Side-chain replacements in a minibinder against Spt5

The target is transcription elongation factor Spt5 from a Candidatus Bathyarchaeota archaeon, possibly a single domain of it.

Target sequence: MEKDKKVEPKFFLVRTSVGQEMTSALLIKNRCETEKLPVHSIIVLPDLKGYIYIEADSPFPVEEAIRDIKYVKRRVQGSLSVDEFRKYFEEKPVAAEIRVGDTVEIVSGLLKKNRAKVIEVNPERNEVTVELDGAIAPFPITLKMDSVRVVEKSSGKL

Starting binder: MRREVLIILLRGSPFERVREAVEAVRRENGSRGEIRVYFEDGTAIVRVPEEFASAFLRARLSL

Folding the sequences together gives this model.
Amino acid sequence: MEKDKKVEPKFFLVRTSVGQEMTSALLIKNRCETEKLPVHSIIVLPDLKGYIYIEADSPFPVEEAIRDIKYVKRRVQGSLSVDEFRKYFEEKPVAAEIRVGDTVEIVSGLLKKNRAKVIEVNPERNEVTVELDGAIAPFPITLKMDSVRVVEKSSGKL
Amino acid sequence: MRREVLIILLRGSPFERVREAVEAVRRENGSRGEIRVYFEDGTAIVRVPEEFASAFLRARLSL
């Protein structure tokens, strides 16, 4: 019993030798072109050492693409949808700008996990001054910008 | 070091979609030359800054 199904592309994680991610990707590219394997893309991430991603509709062409290739170890079980794969990049701020009125979460130090409202930004010193949510008395606290994460923008909904 | 994602787009990825995706990211972010594309024999090798990778992937799959 066969049914027409639209297959959405998935991203498969493949283990490689550390430092050989680009070499592995190029060897896999050549295999895919030579054997005409239905692989859509090969992705090398800057911080993911010893791994690459391969985009395909199913795991079968990925397994064929990596078989007996130097530096390539194995495919890791599982896959990511396009939206799941994109979220990897969206968890890092893209030129994030902290502005007065933003709500931030403190991510390091003794005040970790507290939320605060930004009352002043000093980009020259890489600092932000905040007031903690729910504080009994207003007390400005100056933190490094990398000690906070924006969780709500002042001018709109996130 | 620059934090770039390397994307090798294999045969079957239309050149037009790659170009359109690059232009869409440039228009949305106001930056030129931050996405580098090398085309060879039906294959595109794209170097995209990590901060634009999500936008590039969305634009490539949009249609």

All structures and outcomes here are computed predictions, not measurements, and real binding may differ.

The L10M+R47N variant is predicted to bind worse than the starting design, which remains the baseline. In a binder loop, Leu10 rests against the target's Lys29, Cys32, Val39, His40 and Ile42. The more flexible methionine reaches Glu33 but gives up Cys32 and Ile42. On the binder's third strand, Asn47 loses the faint contact arginine has with target Met22. Either replacement could be responsible.

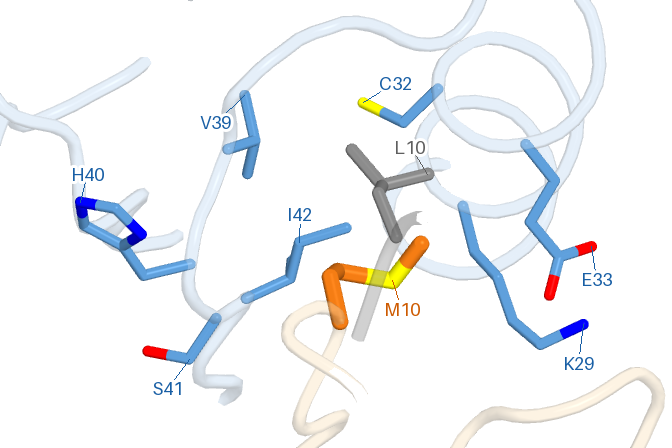
L10M near target Lys29, Cys32, Glu33 and Ile42, with the old side chain gray, the new one orange and target residues blue. In every panel, a dashed line is a polar contact in that particular model; the text counts only contacts that most of the models share.

With L6Y+F52Y, the binder is expected to bind less readily. Leu6, on its first strand, lies against the target's Met22 and Val44. Tyrosine keeps Met22 and the backbone hydrogen bond to Val44 but loses the packing with that valine, so the ring may fit poorly. Binder position 52, in the second helix, has no lasting target contact with either side chain, although nearby Ser54 loses its hydrogen bonds to the target.

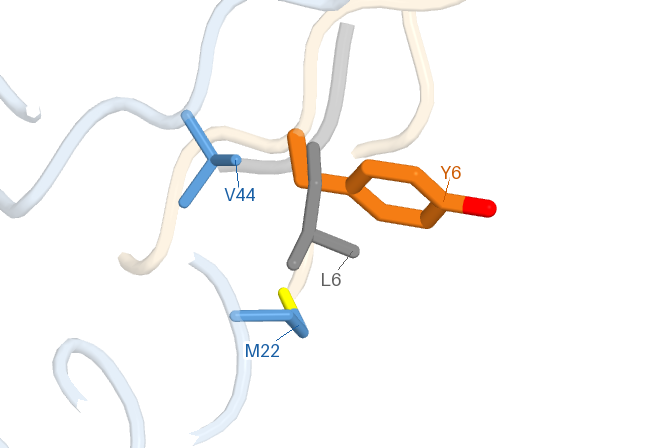
L6Y beside the target's Met22 and Val44.

The predicted effect of L9H, judged against the baseline, is an improvement. Leucine and histidine at this first-strand position both only graze the target's His40 and Ser41, so the contacts do not explain the gain. A polar side chain may simply suit a lightly engaged site. L9H enters the baseline.

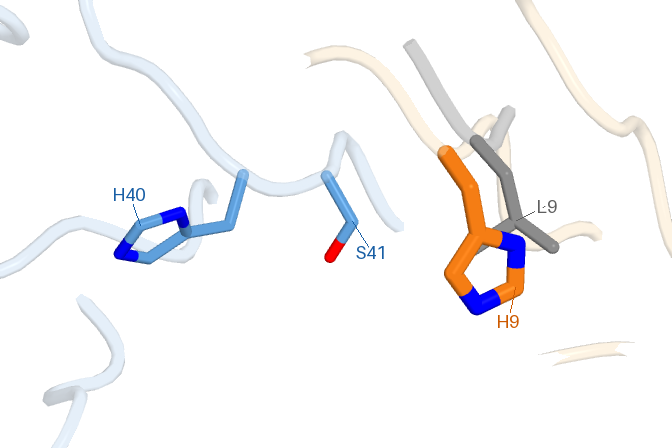
L9H beside the target's His40 and Ser41.

With E50L+S54D, modelled binding stays about level, and the baseline is unchanged. Both positions are in the binder's second helix. Leu50 gives up a salt bridge to target Lys144, but removes a negative charge near Asp47 and meets the ring of Phe89. Asp54 exchanges serine's hydrogen bonds to target Arg86 for a salt bridge. The gains and losses may cancel.

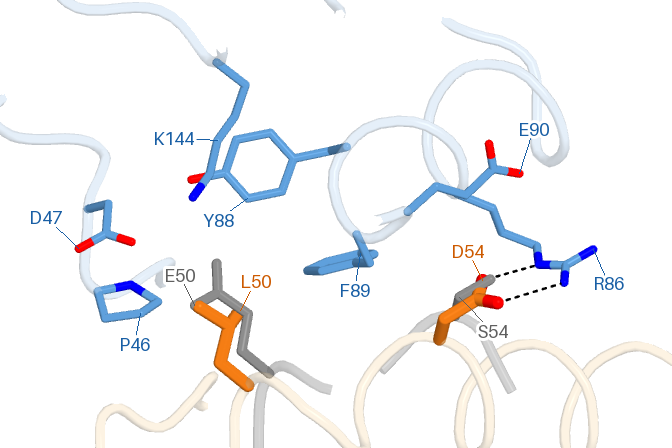
E50L+S54D with target Asp47, Arg86, Phe89 and Lys144.

The I7H+L57D+R58E variant is predicted to bind far worse. It cannot be placed reliably on the target, so its contacts are unknown. In the baseline, binder Ile7 covers target Ile43, while Leu57 in the second helix lies against target Phe85, Arg86 and Phe89. Making these hydrophobic residues polar plausibly costs more than any benefit from reversing the charge of binder Arg58 beside target Arg86.

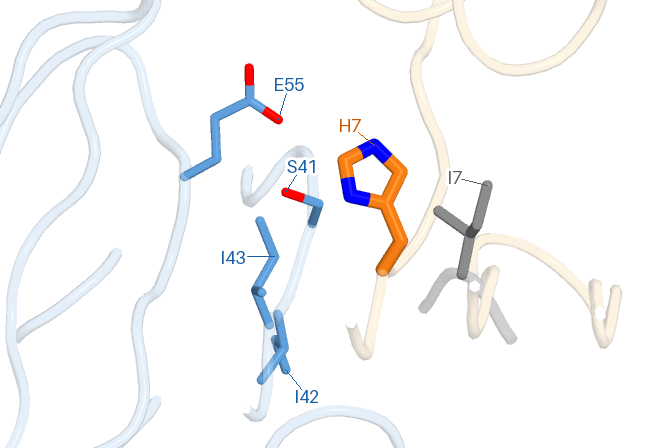
I7H with target Ser41, Ile42, Ile43 and Glu55.

Carrying L6A+L57I+R58L, the binder is expected to bind less readily. Ala6 holds the backbone bond to target Val44 but is too short to pack with it or Met22. Ile57 retains only Phe85 of leucine's target partners. Leu58 still touches target Arg86, now without a like charge, but that apparently does not make up for the lost packing.

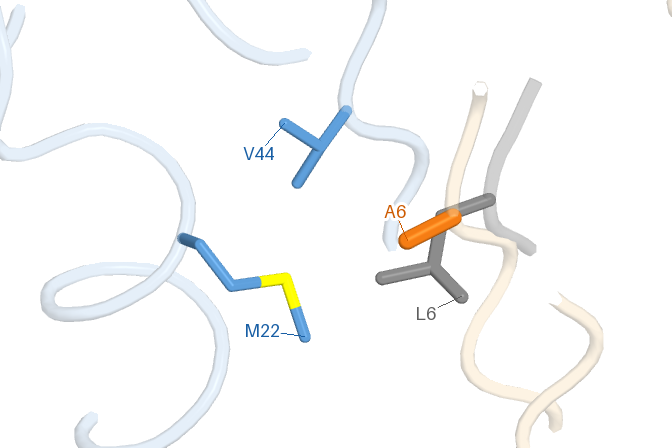
L6A beside the target's Met22 and Val44.

The computed effect of L6M+R11E+R58Q is roughly neutral, and it is not kept. Binder Met6 preserves the contact with target Met22 and the backbone bond to Val44, though not the packing there. Gln58 replaces a like-charge pairing with a hydrogen bond to target Arg86, which may compensate. Binder loop position 11 has no stable target contact before or after.

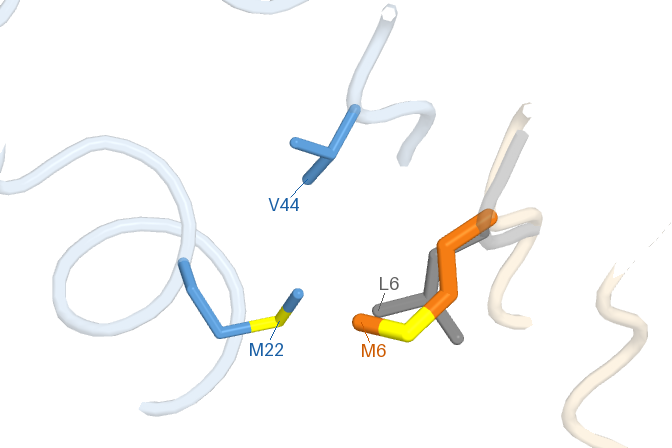
L6M beside the target's Met22 and Val44.

Predicted binding stays put with T43S, and so does the baseline. On the binder's third strand, Thr43 leans on target Lys29. Serine, a methyl group smaller, hydrogen bonds to target Glu33 instead, in what looks like an even trade.

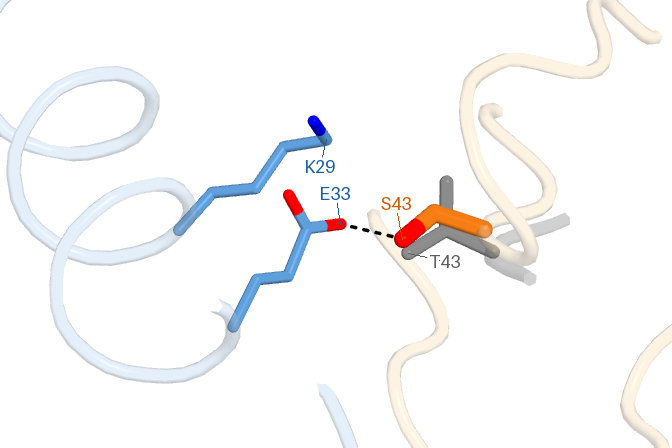
T43S near the target's Lys29 and Glu33.

The L6A+T43L+S54P design is modelled to bind far worse. Ala6 again loses the packing with target Met22 and Val44, while Leu43 keeps touching target Lys29. Pro54 contacts target Arg86 and Phe89 but loses serine's hydrogen bonds, and binder Leu57 shifts away from those two residues toward target Phe11. Proline lacks the amide hydrogen that a helix uses, so it may distort the second helix, though its share of the loss is not isolated.

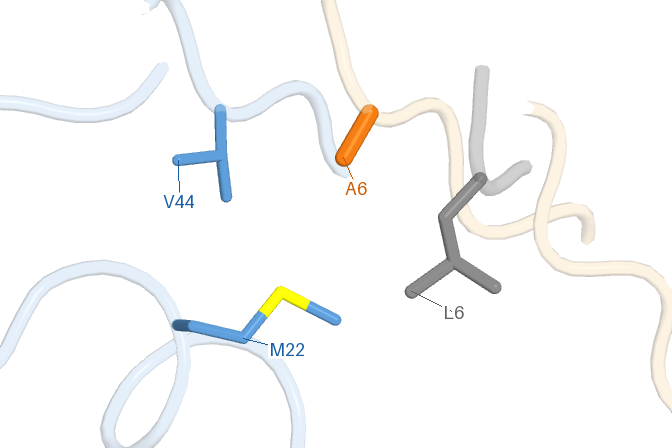
L6A with target residues Met22 and Val44.

With L10P+E28A+S54D, the binder is predicted to bind more readily, and all three replacements join the baseline. Pro10 loses leucine's backbone bond to target His40 and sits against Lys29, Cys32 and Glu33 on a target helix. Its neighbour Arg11 gains a backbone hydrogen bond to that glutamate, suggesting that proline reshapes the loop. Asp54 forms a salt bridge with target Arg86, and position 28, in the binder's first helix, has no steady contact either way. No single replacement can take the credit.

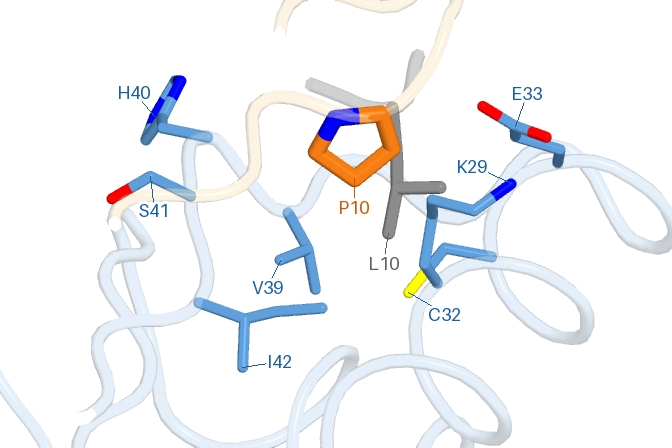
L10P with target Lys29, Cys32, Glu33 and His40.

The predicted effect of D54E+R60K is a large reduction. Both second-helix replacements conserve charge, and both salt bridges survive, from Glu54 to target Arg86 and from Lys60 to target Glu55. The contacts therefore leave the drop unexplained. Side-chain length and the shape of the charged group may matter at one or both sites.

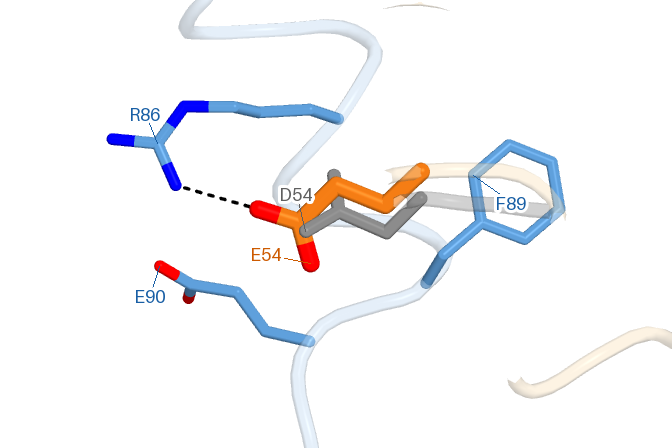
D54E near target Arg86, Phe89 and Glu90.

Computed binding goes down sharply with L57N. Binder Leu57 nestles against the target's Phe85 and Phe89, whereas asparagine only brushes Phe89. The two side chains are similar in size, so the likely cause is a polar amide where the aromatic rings favor hydrocarbon. As a lone replacement, this ties a large loss directly to position 57.

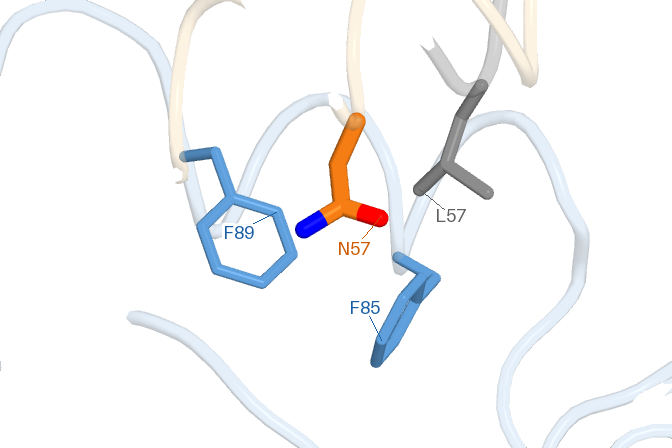
L57N beside the target's Phe85 and Phe89.

The E4G variant is expected to bind worse. Glutamate and glycine at this position in the binder's first strand both make only marginal contact with target Val44 and Pro46, so direct contacts offer no explanation. Glycine's flexibility may loosen the strand that pairs with the target.

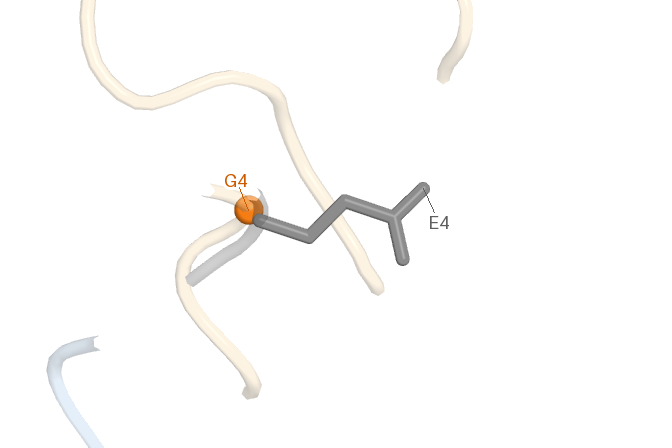
E4G, with no target residue close enough to be drawn.

Given I8V, the binder is predicted to bind about as before, and the baseline keeps isoleucine. The smaller valine loses target Ala25 but gains packing with Ile42, and it holds both the Lys29 contact and the backbone bond to Ile42. Both side chains branch at the beta carbon, which suits a strand and may explain the tolerance.

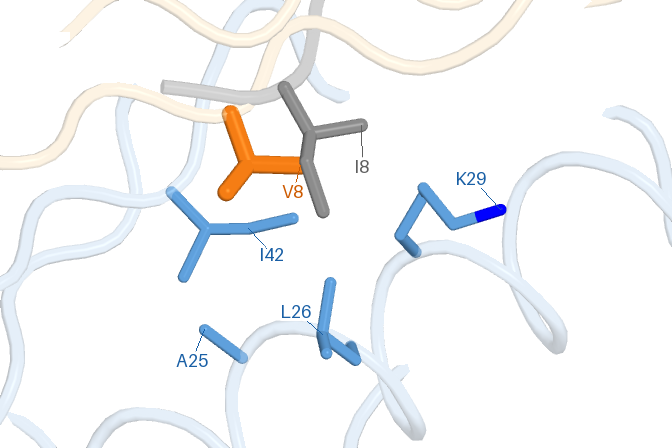
I8V among target Ala25, Leu26, Lys29 and Ile42.

The modelled effect of V5L+H9R+T43Q is a large reduction, with no dependable bound arrangement to inspect. In the baseline, Val5 fits against target Leu45 and Phe89, His9 touches target Ser41, and Thr43 hydrogen bonds to target Glu33. Each new side chain is longer, so crowding is possible, but it cannot be assigned to one site.

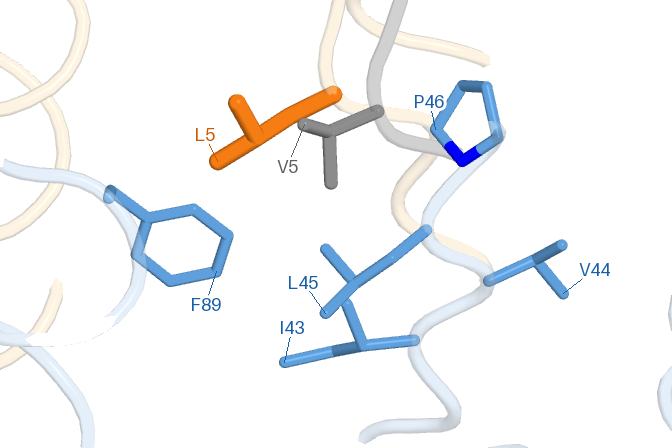
V5L near target Ile43, Leu45 and Phe89.

Predicted binding falls steeply with I8L+A53S, and again the binder's placement is uncertain. In the baseline, Ile8 contacts target Ala25 and Lys29, and Ala53 in the second helix touches target Phe89. Leucine moves the branch point of the strand residue, and serine puts a hydroxyl beside an aromatic ring. Either could upset a close hydrophobic fit.

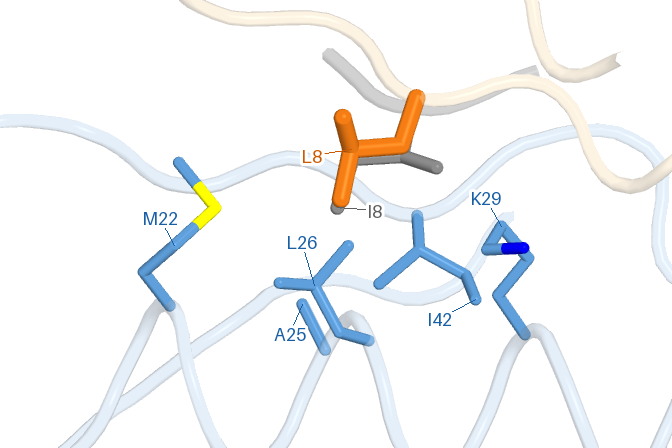
I8L among target Met22, Ala25, Leu26, Lys29 and Ile42.

The R11S+R58H design is computed to bind worse. Binder Arg11 lies along target Glu33 and makes a backbone hydrogen bond to it, and serine keeps neither interaction. His58 still touches target Arg86 without arginine's like charge. The lost loop contact seems the likelier cause, though the two replacements are not tested separately.

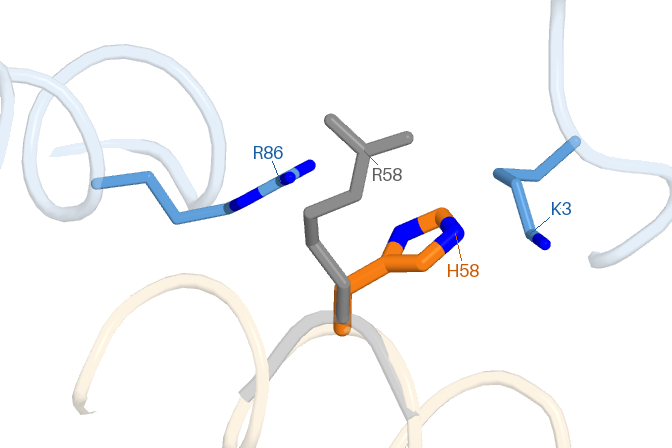
R58H near the target's Lys3 and Arg86.

With T43S+E50L, the binder is expected to bind more readily, and this design becomes the baseline. Binder Glu50 touches target Pro46 and Lys92 and hydrogen bonds to Tyr88, but sits near the negative Asp47. Leucine trades all of this for hydrophobic contact with target Phe89. Ser43 loses threonine's hydrogen bond to target Glu33 and only skims the surface. Leu50 offers the more obvious explanation, but each replacement appears in an earlier neutral design, so the gain may depend on their pairing or on the changed baseline.

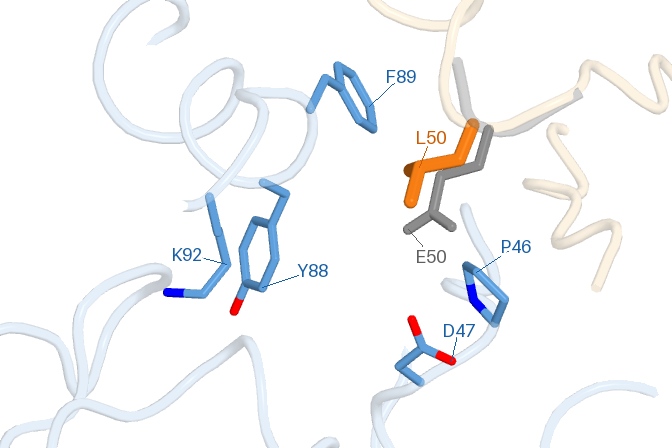
E50L with target Pro46, Asp47, Tyr88, Phe89 and Lys92.

The predicted effect of I8V on this baseline is neutral, and it is not adopted. Valine gives up target Ala25 and Leu26 and picks up Ile42, while binder Pro10 gains contact with target Lys29 and Ile42. The packing appears to redistribute without a net benefit.

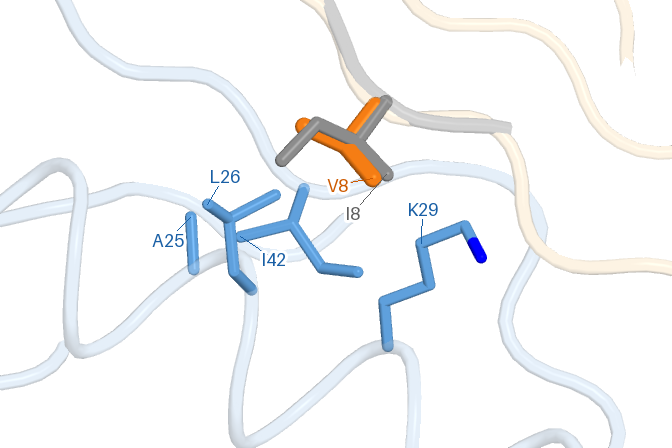
I8V with target Ala25, Leu26, Lys29 and Ile42.

The best design overall carries L9H+L10P+E28A+T43S+E50L+S54D. It is predicted to bind far better than the starting binder, and its interface is modelled with confidence.

Final binder: MRREVLIIHPRGSPFERVREAVEAVRRANGSRGEIRVYFEDGSAIVRVPLEFADAFLRARLSL

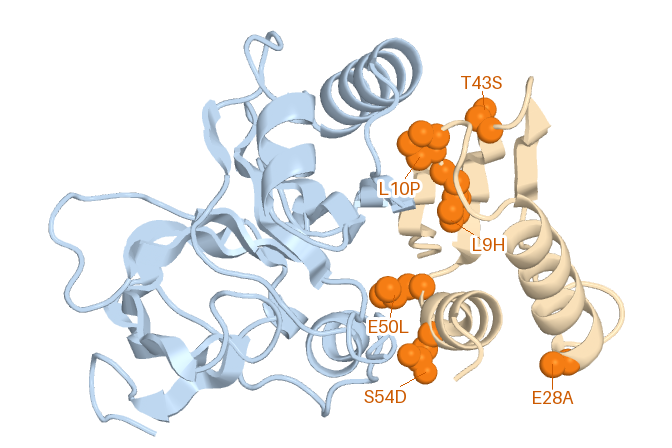
The whole final complex, with the target pale blue, the binder pale orange and side chains that differ from the start as orange spheres.

The predictions favor a binder whose first strand pairs with the target's backbone at Ile42 and Val44 and presents aliphatic side chains at positions 5 to 8. Leucine suits binder position 6, and methionine appears tolerable. Position 8 accepts isoleucine or valine, and histidine does better than leucine at 9. In the following loop, the favored combination is Pro10 and Arg11, which together engage target Cys32 and Glu33.

On the binder's second helix, the predictions favor hydrophobic Leu50 and Ala53 against target Phe89, with Leu61 against target Val82. Leu57 is worth keeping, since every design that replaces it fares worse, even though it is not among the final design's main contacts. Around this hydrophobic patch, binder Arg3, Asp54 and Arg60 form salt bridges with target Asp47, Arg86 and Glu55, respectively.

The clearest things to avoid in the binder are a polar residue at 57 and glycine at 4, each of which lowers predicted binding on its own. Alanine or tyrosine at 6, leucine at 5 or 8, serine at 11 or 53, and proline at 54 occur only in poorer designs, although always alongside other replacements. Even conserving charge at 54 and 60 is no guarantee, as the predictions strongly favor the aspartate and arginine pair over glutamate and lysine.